# Nanobody designs against a Tyr recombinase domain protein

The target is a Tyr recombinase domain-containing protein from Actinomycetes.

Target sequence: MRDIIEVMLGTATRIGEALAIRQCDVDLAADPPRVSITGTLVVHNGASVFRQEHPKTHESNRVIALPLFAVDVIRGRLELIDPDDDEHLLFFTRNGTPLTPHNVSGE

Starting nanobody, numbered sequentially along the chain: EVQLQASGGGLVQAGGSLRLSCAASRSLYGVYLMGWYRQAPGKQRELVASITFSGRTKYPDSVKGRFAISRDNAENTVYLQMNSLKPEDTAVYYCNTRYGSNRQFWGQGTQVTVSS

Predicted starting complex, target first:
Amino acid sequence: MRDIIEVMLGTATRIGEALAIRQCDVDLAADPPRVSITGTLVVHNGASVFRQEHPKTHESNRVIALPLFAVDVIRGRLELIDPDDDEHLLFFTRNGTPLTPHNVSGE
Amino acid sequence: EVQLQASGGGLVQAGGSLRLSCAASRSLYGVYLMGWYRQAPGKQRELVASITFSGRTKYPDSVKGRFAISRDNAENTVYLQMNSLKPEDTAVYYCNTRYGSNRQFWGQGTQVTVSS
Repeated sequence: MRDIIEVMLGTATRIGEALAIRQCDVDLAADPPRVSITGTLVVHNGASVFRQEHPKTHESNRVIALPLFAVDVIRGRLELIDPDDDEHLLFFTRNGTPLTPHNVSGE
Repeated sequence: EVQLQASGGGLVQAGGSLRLSCAASRSLYGVYLMGWYRQAPGKQRELVASITFSGRTKYPDSVKGRFAISRDNAENTVYLQMNSLKPEDTAVYYCNTRYGSNRQFWGQGTQVTVSS
């Protein structure tokens, strides 16, 4: 939970956007390090969660330079992911499934 | 771009030891995963050790207990200590760093030859 809040603060994102960040959206080799915001998590029928990609004609698509505290958090999350699974979310349940905003606020 | 300089290879008798070094041209601060891979002639490149920024390590069974990876972030260097070397460890060894977004960088290989 703290890690999600720090990423939201470091990126000025809503929780659904922060929970939708994937490994392929992160570039810690850039100067400055950055993340692309390309989608959000959507809860369907109160039960299922899926990532909804933003349209390419991008009002919501943006690239954000990361402050050092957010780099620290994101680097730690990347360590938990198969480095070859480009589309894996940074934040996930212990079963590898998407988190919902309710899961984050409850836990 | 990041350049990686691997060194420390050579010829060694079975049962001997070598220490490989991989120096990075810039800070390892953003590197979440570093690894050593090897490739013998006619074989696919395989992972032999990896280490995360936090210090967690992984090894395949073929080298577990004999190889130890470490990183020195202040010196921008990753090491592979190889003990109890066997002829089947003969290969070109490569170091690798990963920054996310499929941003990974490879060093030039260093030859390790283990004679019987």

All complexes here were modelled, and all binding outcomes are predictions from those models, not measurements.

## Around the target's Pro83 and Asp86

The first design was L33I+R98Y. The binder's Leu33 and Arg98 both rested against target Pro83, and Arg98 also formed a hydrogen bond to that proline's backbone and a salt bridge with target Asp84. The pair scored below the starting design and could not be placed reliably. Tyrosine cannot form that salt bridge, a plausible cost, though either substitution could have been responsible.

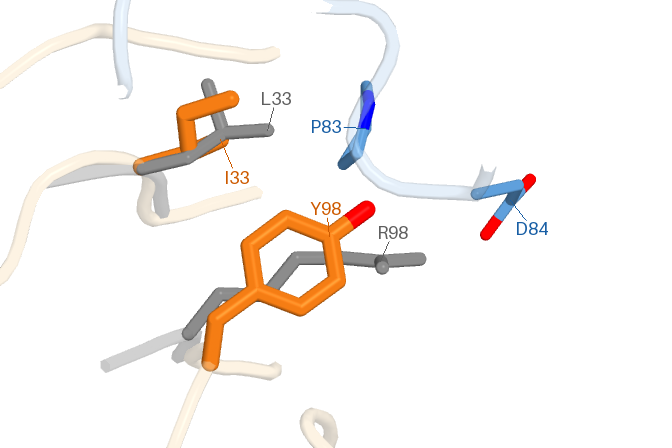
L33I+R98Y overlaid on the earlier pose near Pro83 and Asp84, with old side chains gray, new ones orange and target residues blue. Each close-up shows one of several predicted models, with close polar atoms joined by dashes; the text goes by what most predictions agree on, which may be fewer bonds.

N102D altered a CDR3 asparagine that only grazed target Asp86. The result was a predicted loss, with no dependable binding pose. Placing a negative charge beside an aspartate may have introduced repulsion.

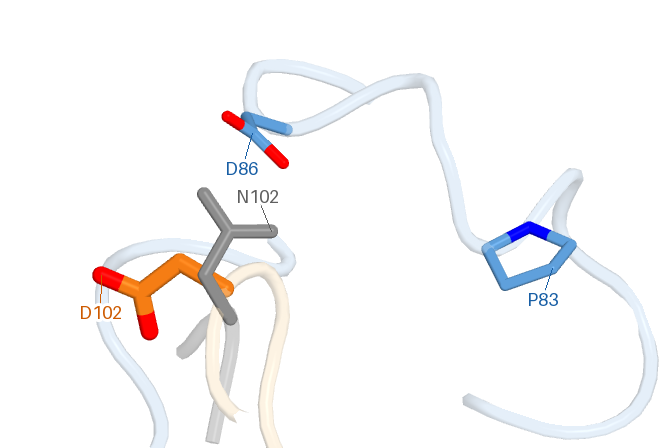
N102D overlaid on the earlier pose, with target Pro83 and Asp86.

## At the target's Glu79 and Leu28

In CDR2, S54T replaced a serine that hydrogen-bonded to target Glu79 through both backbone and side chain. The modelled interface deteriorated, and the binder's position became uncertain. Threonine keeps the hydroxyl, but its extra methyl group may have made the bonding geometry harder to reach.

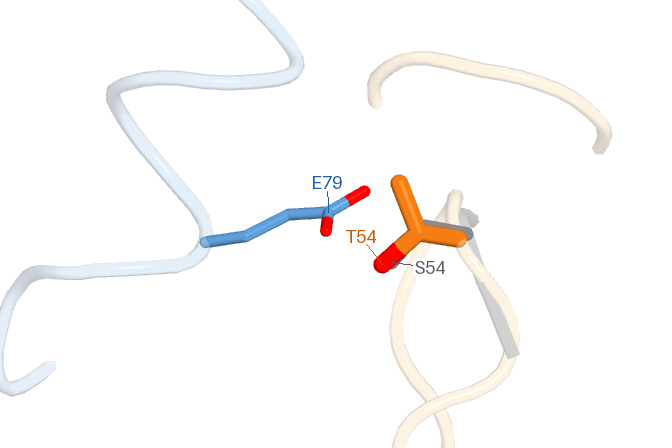
S54T overlaid on the earlier pose beside target Glu79.

V31Q+Y99D changed two binder loops at once. Val31 had only brushed target Arg75, whereas Tyr99 lay against target Leu28 and Ala29 and shared a backbone hydrogen bond with Leu28. By the score this design was inferior, and it yielded no trustworthy pose. Aspartate would remove a broad ring and bring negative charge near target Asp27, but the glutamine may also have contributed.

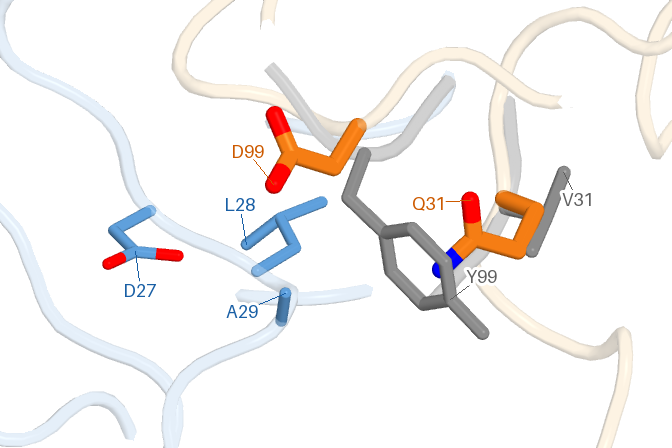
V31Q+Y99D overlaid on the earlier pose, with target Asp27, Leu28 and Ala29.

Y99L exchanged that same tyrosine, with its contacts to target Leu28 and Ala29, for a nonpolar residue. It scored below the running best, still the starting design, and its placement was unresolved. Leucine retains the backbone groups and is hydrophobic, so the tyrosine's size, flat shape or hydroxyl probably mattered.

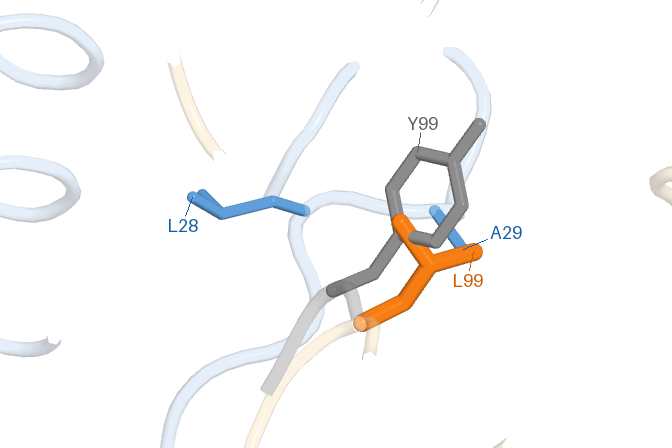
Y99L overlaid on the earlier pose next to target Leu28 and Ala29.

## CDR1 and the target's helical face

G30Y put a side chain on a binder glycine that had scarcely reached target Leu28 and Arg75. The predicted gain was large, and this became the running best. Tyr30 nestled against the target's Leu28, Pro33, Leu68 and Val71, apparently covering a hydrophobic patch that glycine had left open. Nearby, binder Arg26 gained a hydrogen bond to the backbone of target Leu28 and contact with Ala29, while binder Tyr29 lost touch with target Val71.

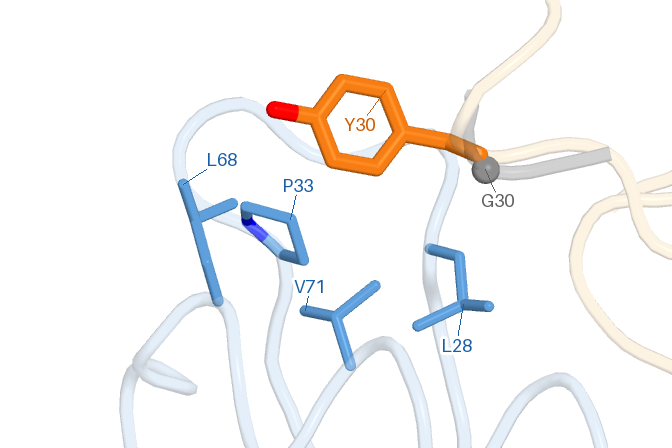
G30Y among target Leu28, Pro33, Leu68 and Val71.

Y30R then swapped the ring on that nonpolar patch for a long, charged side chain. The modelled interface deteriorated sharply, leaving no reliable pose. Length alone was evidently insufficient: burying a charge among leucines, a proline and a valine is likely to be costly.

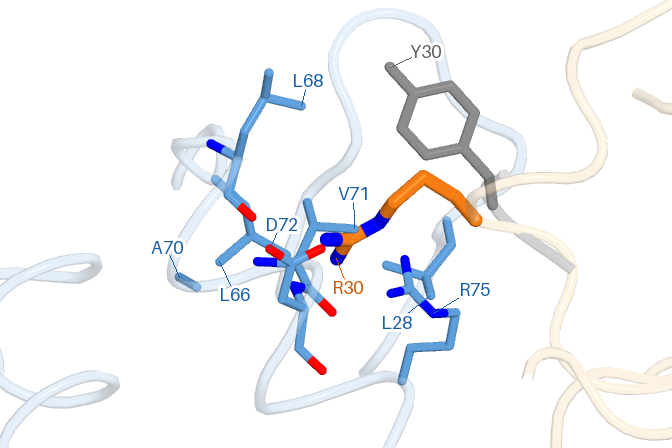
Y30R overlaid on the earlier pose, with target residues including Leu28, Leu68, Val71 and Asp72.

Y29L+Y32F changed the binder tyrosines on either side. Tyr29 hydrogen-bonded to target Asp72 and, through its backbone, to Arg75; Tyr32 hydrogen-bonded to target Gln23 and leaned on Leu78 and Glu79. This design scored far below the running best and could not be positioned with confidence. Both substitutions removed a hydroxyl, which suggests that polar contacts matter here, without showing which one mattered more.

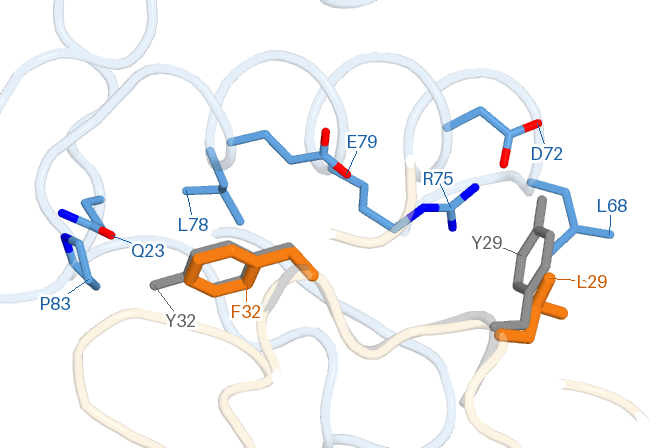
Y29L+Y32F with target residues including Gln23, Asp72, Arg75, Leu78 and Glu79.

Y30T+F53M replaced the ring on the hydrophobic patch along with binder Phe53, which lay against target Arg75 and hydrogen-bonded through its backbone to Glu79. A large predicted loss followed, and the pose was uncertain. Threonine is probably too short to span the patch, and methionine offers arginine no aromatic face, but their effects could not be separated.

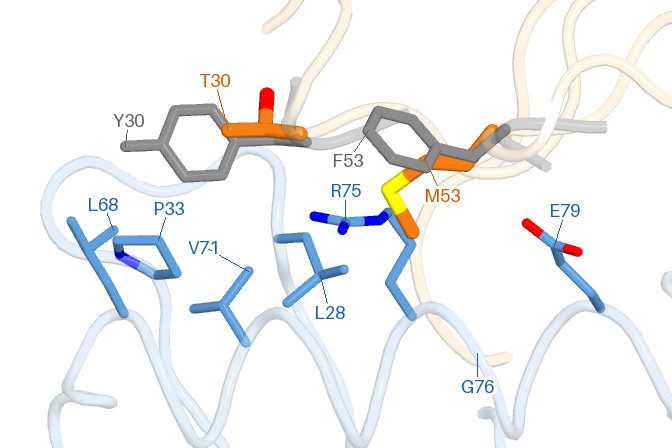
Y30T+F53M overlaid on the earlier pose, with target residues including Leu28, Pro33, Val71, Arg75 and Glu79.

## From the target's Gln23 to Pro83

L33A shortened the binder leucine that touched target Pro83. The design was far inferior by the score, with no credible placement. Alanine presumably could not reach the proline ring, suggesting that this modest-looking hydrophobic contact carried real weight.

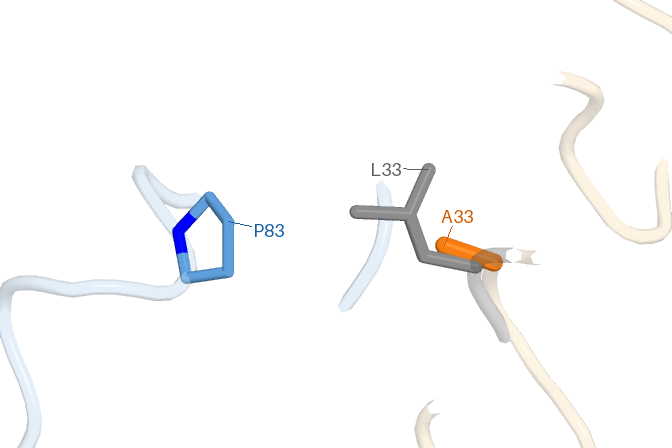
L33A beside target Pro83.

Y32W enlarged the binder residue that hydrogen-bonded to target Gln23 and touched Leu78 and Glu79. It scored well below the running best. Trp32 contacted all of those residues and target Pro83 too, and binder Thr52 gained a hydrogen bond to Glu79, but the bond to Gln23 disappeared. The added contacts apparently could not make up for that loss or for the bulkier ring.

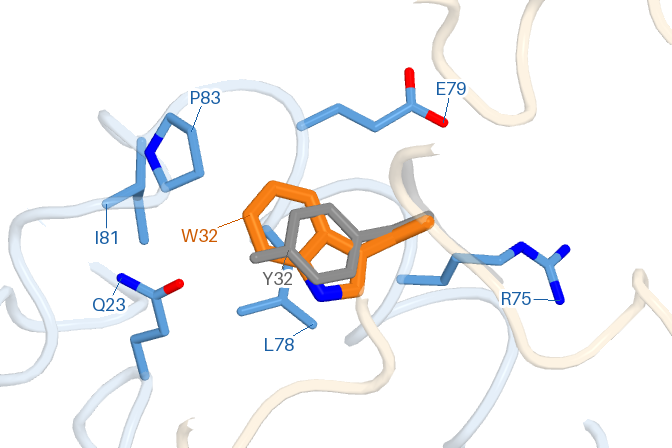
Y32W with target residues including Gln23, Leu78, Glu79 and Pro83.

Next came F53Y+S101N. Binder Phe53 had its ring against target Arg75 and its backbone bonded to Glu79, while binder Ser101 touched target Gln23 and hydrogen-bonded to Asp86 and the backbone of Cys24. The modelled interface improved, and both substitutions were carried forward.

Tyr53 kept the phenylalanine's contacts. Asn101 instead formed backbone-to-backbone hydrogen bonds with target Gln23 and Val26 and lay against Cys24 and Asp27. Binder Tyr29 also gained contact with target Leu68 and Val71, including a hydrogen bond to the Leu68 backbone. The new backbone pairing may have anchored CDR3, although this comparison alone could not assign the credit.

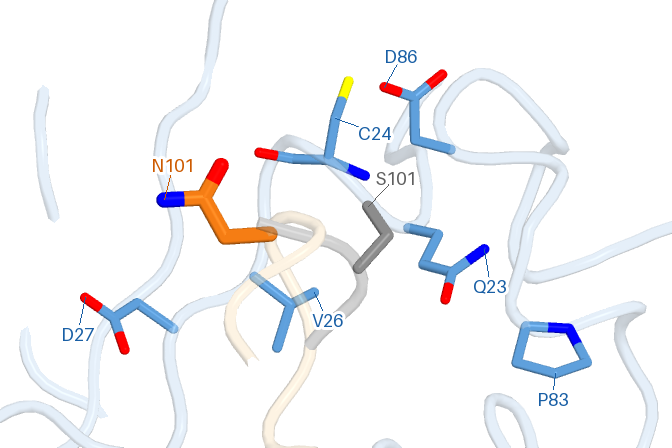
The S101N substitution with target Gln23, Cys24, Val26, Asp27, Pro83 and Asp86.

## In and beside the hydrophobic patch

V31A trimmed a binder valine that had only marginal contact with target Arg75. It brought a predicted gain and became the running best. Ala31 was just as peripheral. Binder Arg26 gained a hydrogen bond to the backbone of target Ala29, while Tyr29 gave up its recent contacts with target Leu68 and Val71. These shifts did not clearly explain the gain; a smaller side chain may have let CDR1 settle more comfortably.

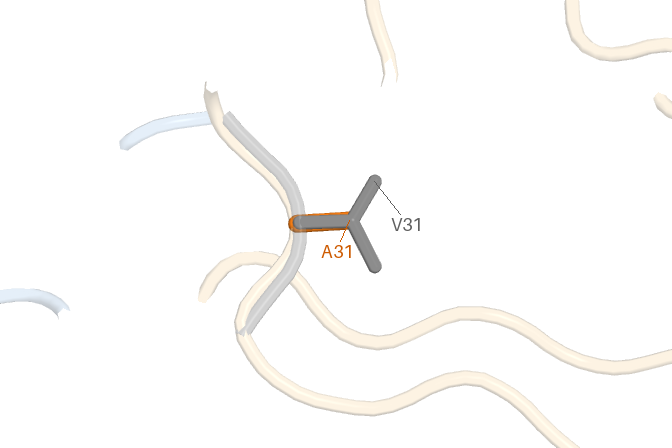
V31A, with no target residue close enough to be drawn.

Y30W tried a larger ring where the binder's tyrosine met target Leu28, Pro33, Leu68 and Val71. By the score it was markedly inferior. Trp30 lost Leu28 while keeping the others, and a salt bridge gained between binder Arg103 and target Asp27 did not compensate. The patch seems to suit tyrosine's particular shape more than aromatic bulk in general.

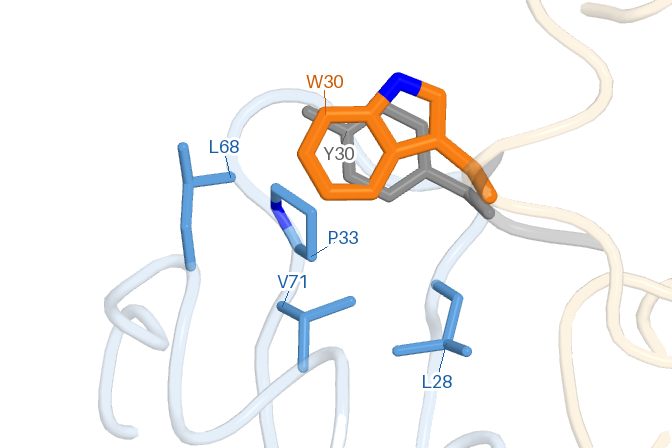
Y30W among target Leu28, Pro33, Leu68 and Val71.

## CDR3 and the rim of the interface

N101S restored the binder's original serine in place of the asparagine that paired with the backbone of target Gln23 and Val26 and touched Asp27. It scored below the running best. Ser101 resumed its hydrogen bonds to target Cys24 and Asp86, and binder Arg103 gained the salt bridge to Asp27, but binder Asn102 lost contact with Asp86. This single reversal showed that asparagine was favored in its own right, probably because it supported the backbone pairing.

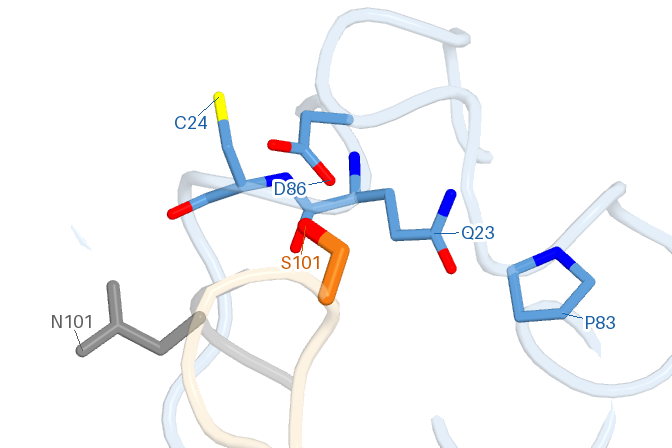
N101S with the previous binder overlaid on the new pose, near target Gln23, Cys24, Pro83 and Asp86.

F105Y added a hydroxyl to the binder ring resting on target Ala29. The score was essentially unchanged, and the running best kept phenylalanine. Tyr105 made the same contact, and its hydroxyl apparently found no partner on the target.

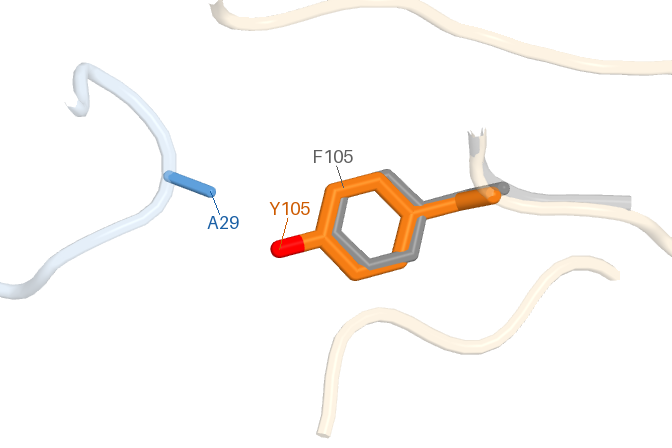
F105Y beside target Ala29.

Y32M put a flexible side chain in place of the binder tyrosine linking target Gln23, Leu78 and Glu79. This produced a predicted loss. Met32 retained only the Leu78 contact. Like tryptophan, it failed to bond with Gln23, supporting the idea that this position needs a ring with a well-placed hydroxyl.

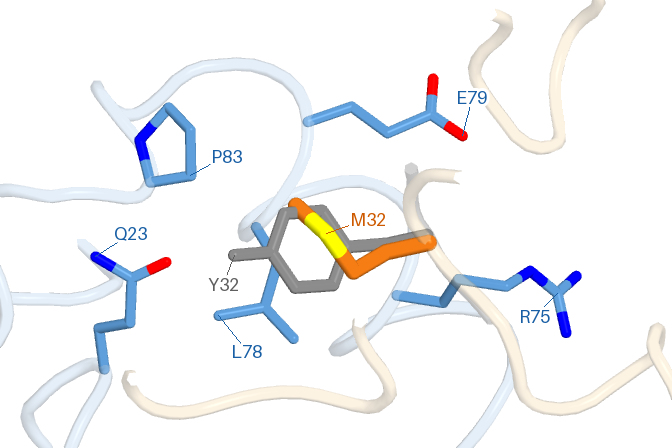
Y32M with target Gln23, Arg75, Leu78, Glu79 and Pro83.

## What the predictions favor

The best design overall carried G30Y+V31A+F53Y+S101N. It scored far above the starting nanobody and had a confidently modelled interface.

Its sequence: EVQLQASGGGLVQAGGSLRLSCAASRSLYYAYLMGWYRQAPGKQRELVASITYSGRTKYPDSVKGRFAISRDNAENTVYLQMNSLKPEDTAVYYCNTRYGNNRQFWGQGTQVTVSS

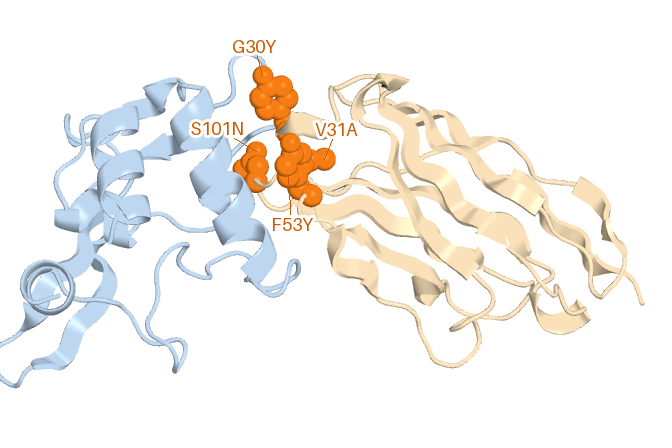
The final complex, with the target pale blue, the binder pale orange and side chains that differ from the start as orange spheres.

Above all, the predictions favor tyrosine at binder position 30, covering the target's Leu28, Pro33, Leu68 and Val71. They also favor a small Ala31 next to it, Tyr32 reaching target Gln23, and Leu33 against target Pro83. In CDR2, Ser54 suits target Glu79. In CDR3, the models prefer Tyr99 against target Leu28 and Ala29, Asn101 pairing with the target backbone at Gln23 and Val26, and a neutral Asn102 beside target Asp86.

Binder Tyr29 at target Asp72, an aromatic residue 53 at target Arg75, and Arg98 at target Asp84 also look worth keeping, though they were changed only in combination. Binder Arg26 bonded to the target backbone from Leu28 to Ala30 but was never varied. Position 105 accepted either phenylalanine or tyrosine.

The models argue against charge on the hydrophobic patch, an acid beside target Asp86, tryptophan at binder positions 30 or 32, and shrinking Leu33 or Tyr99. Against this target, they favor side chains that match the local shape and preserve well-placed hydrogen bonds over those that simply touch more residues.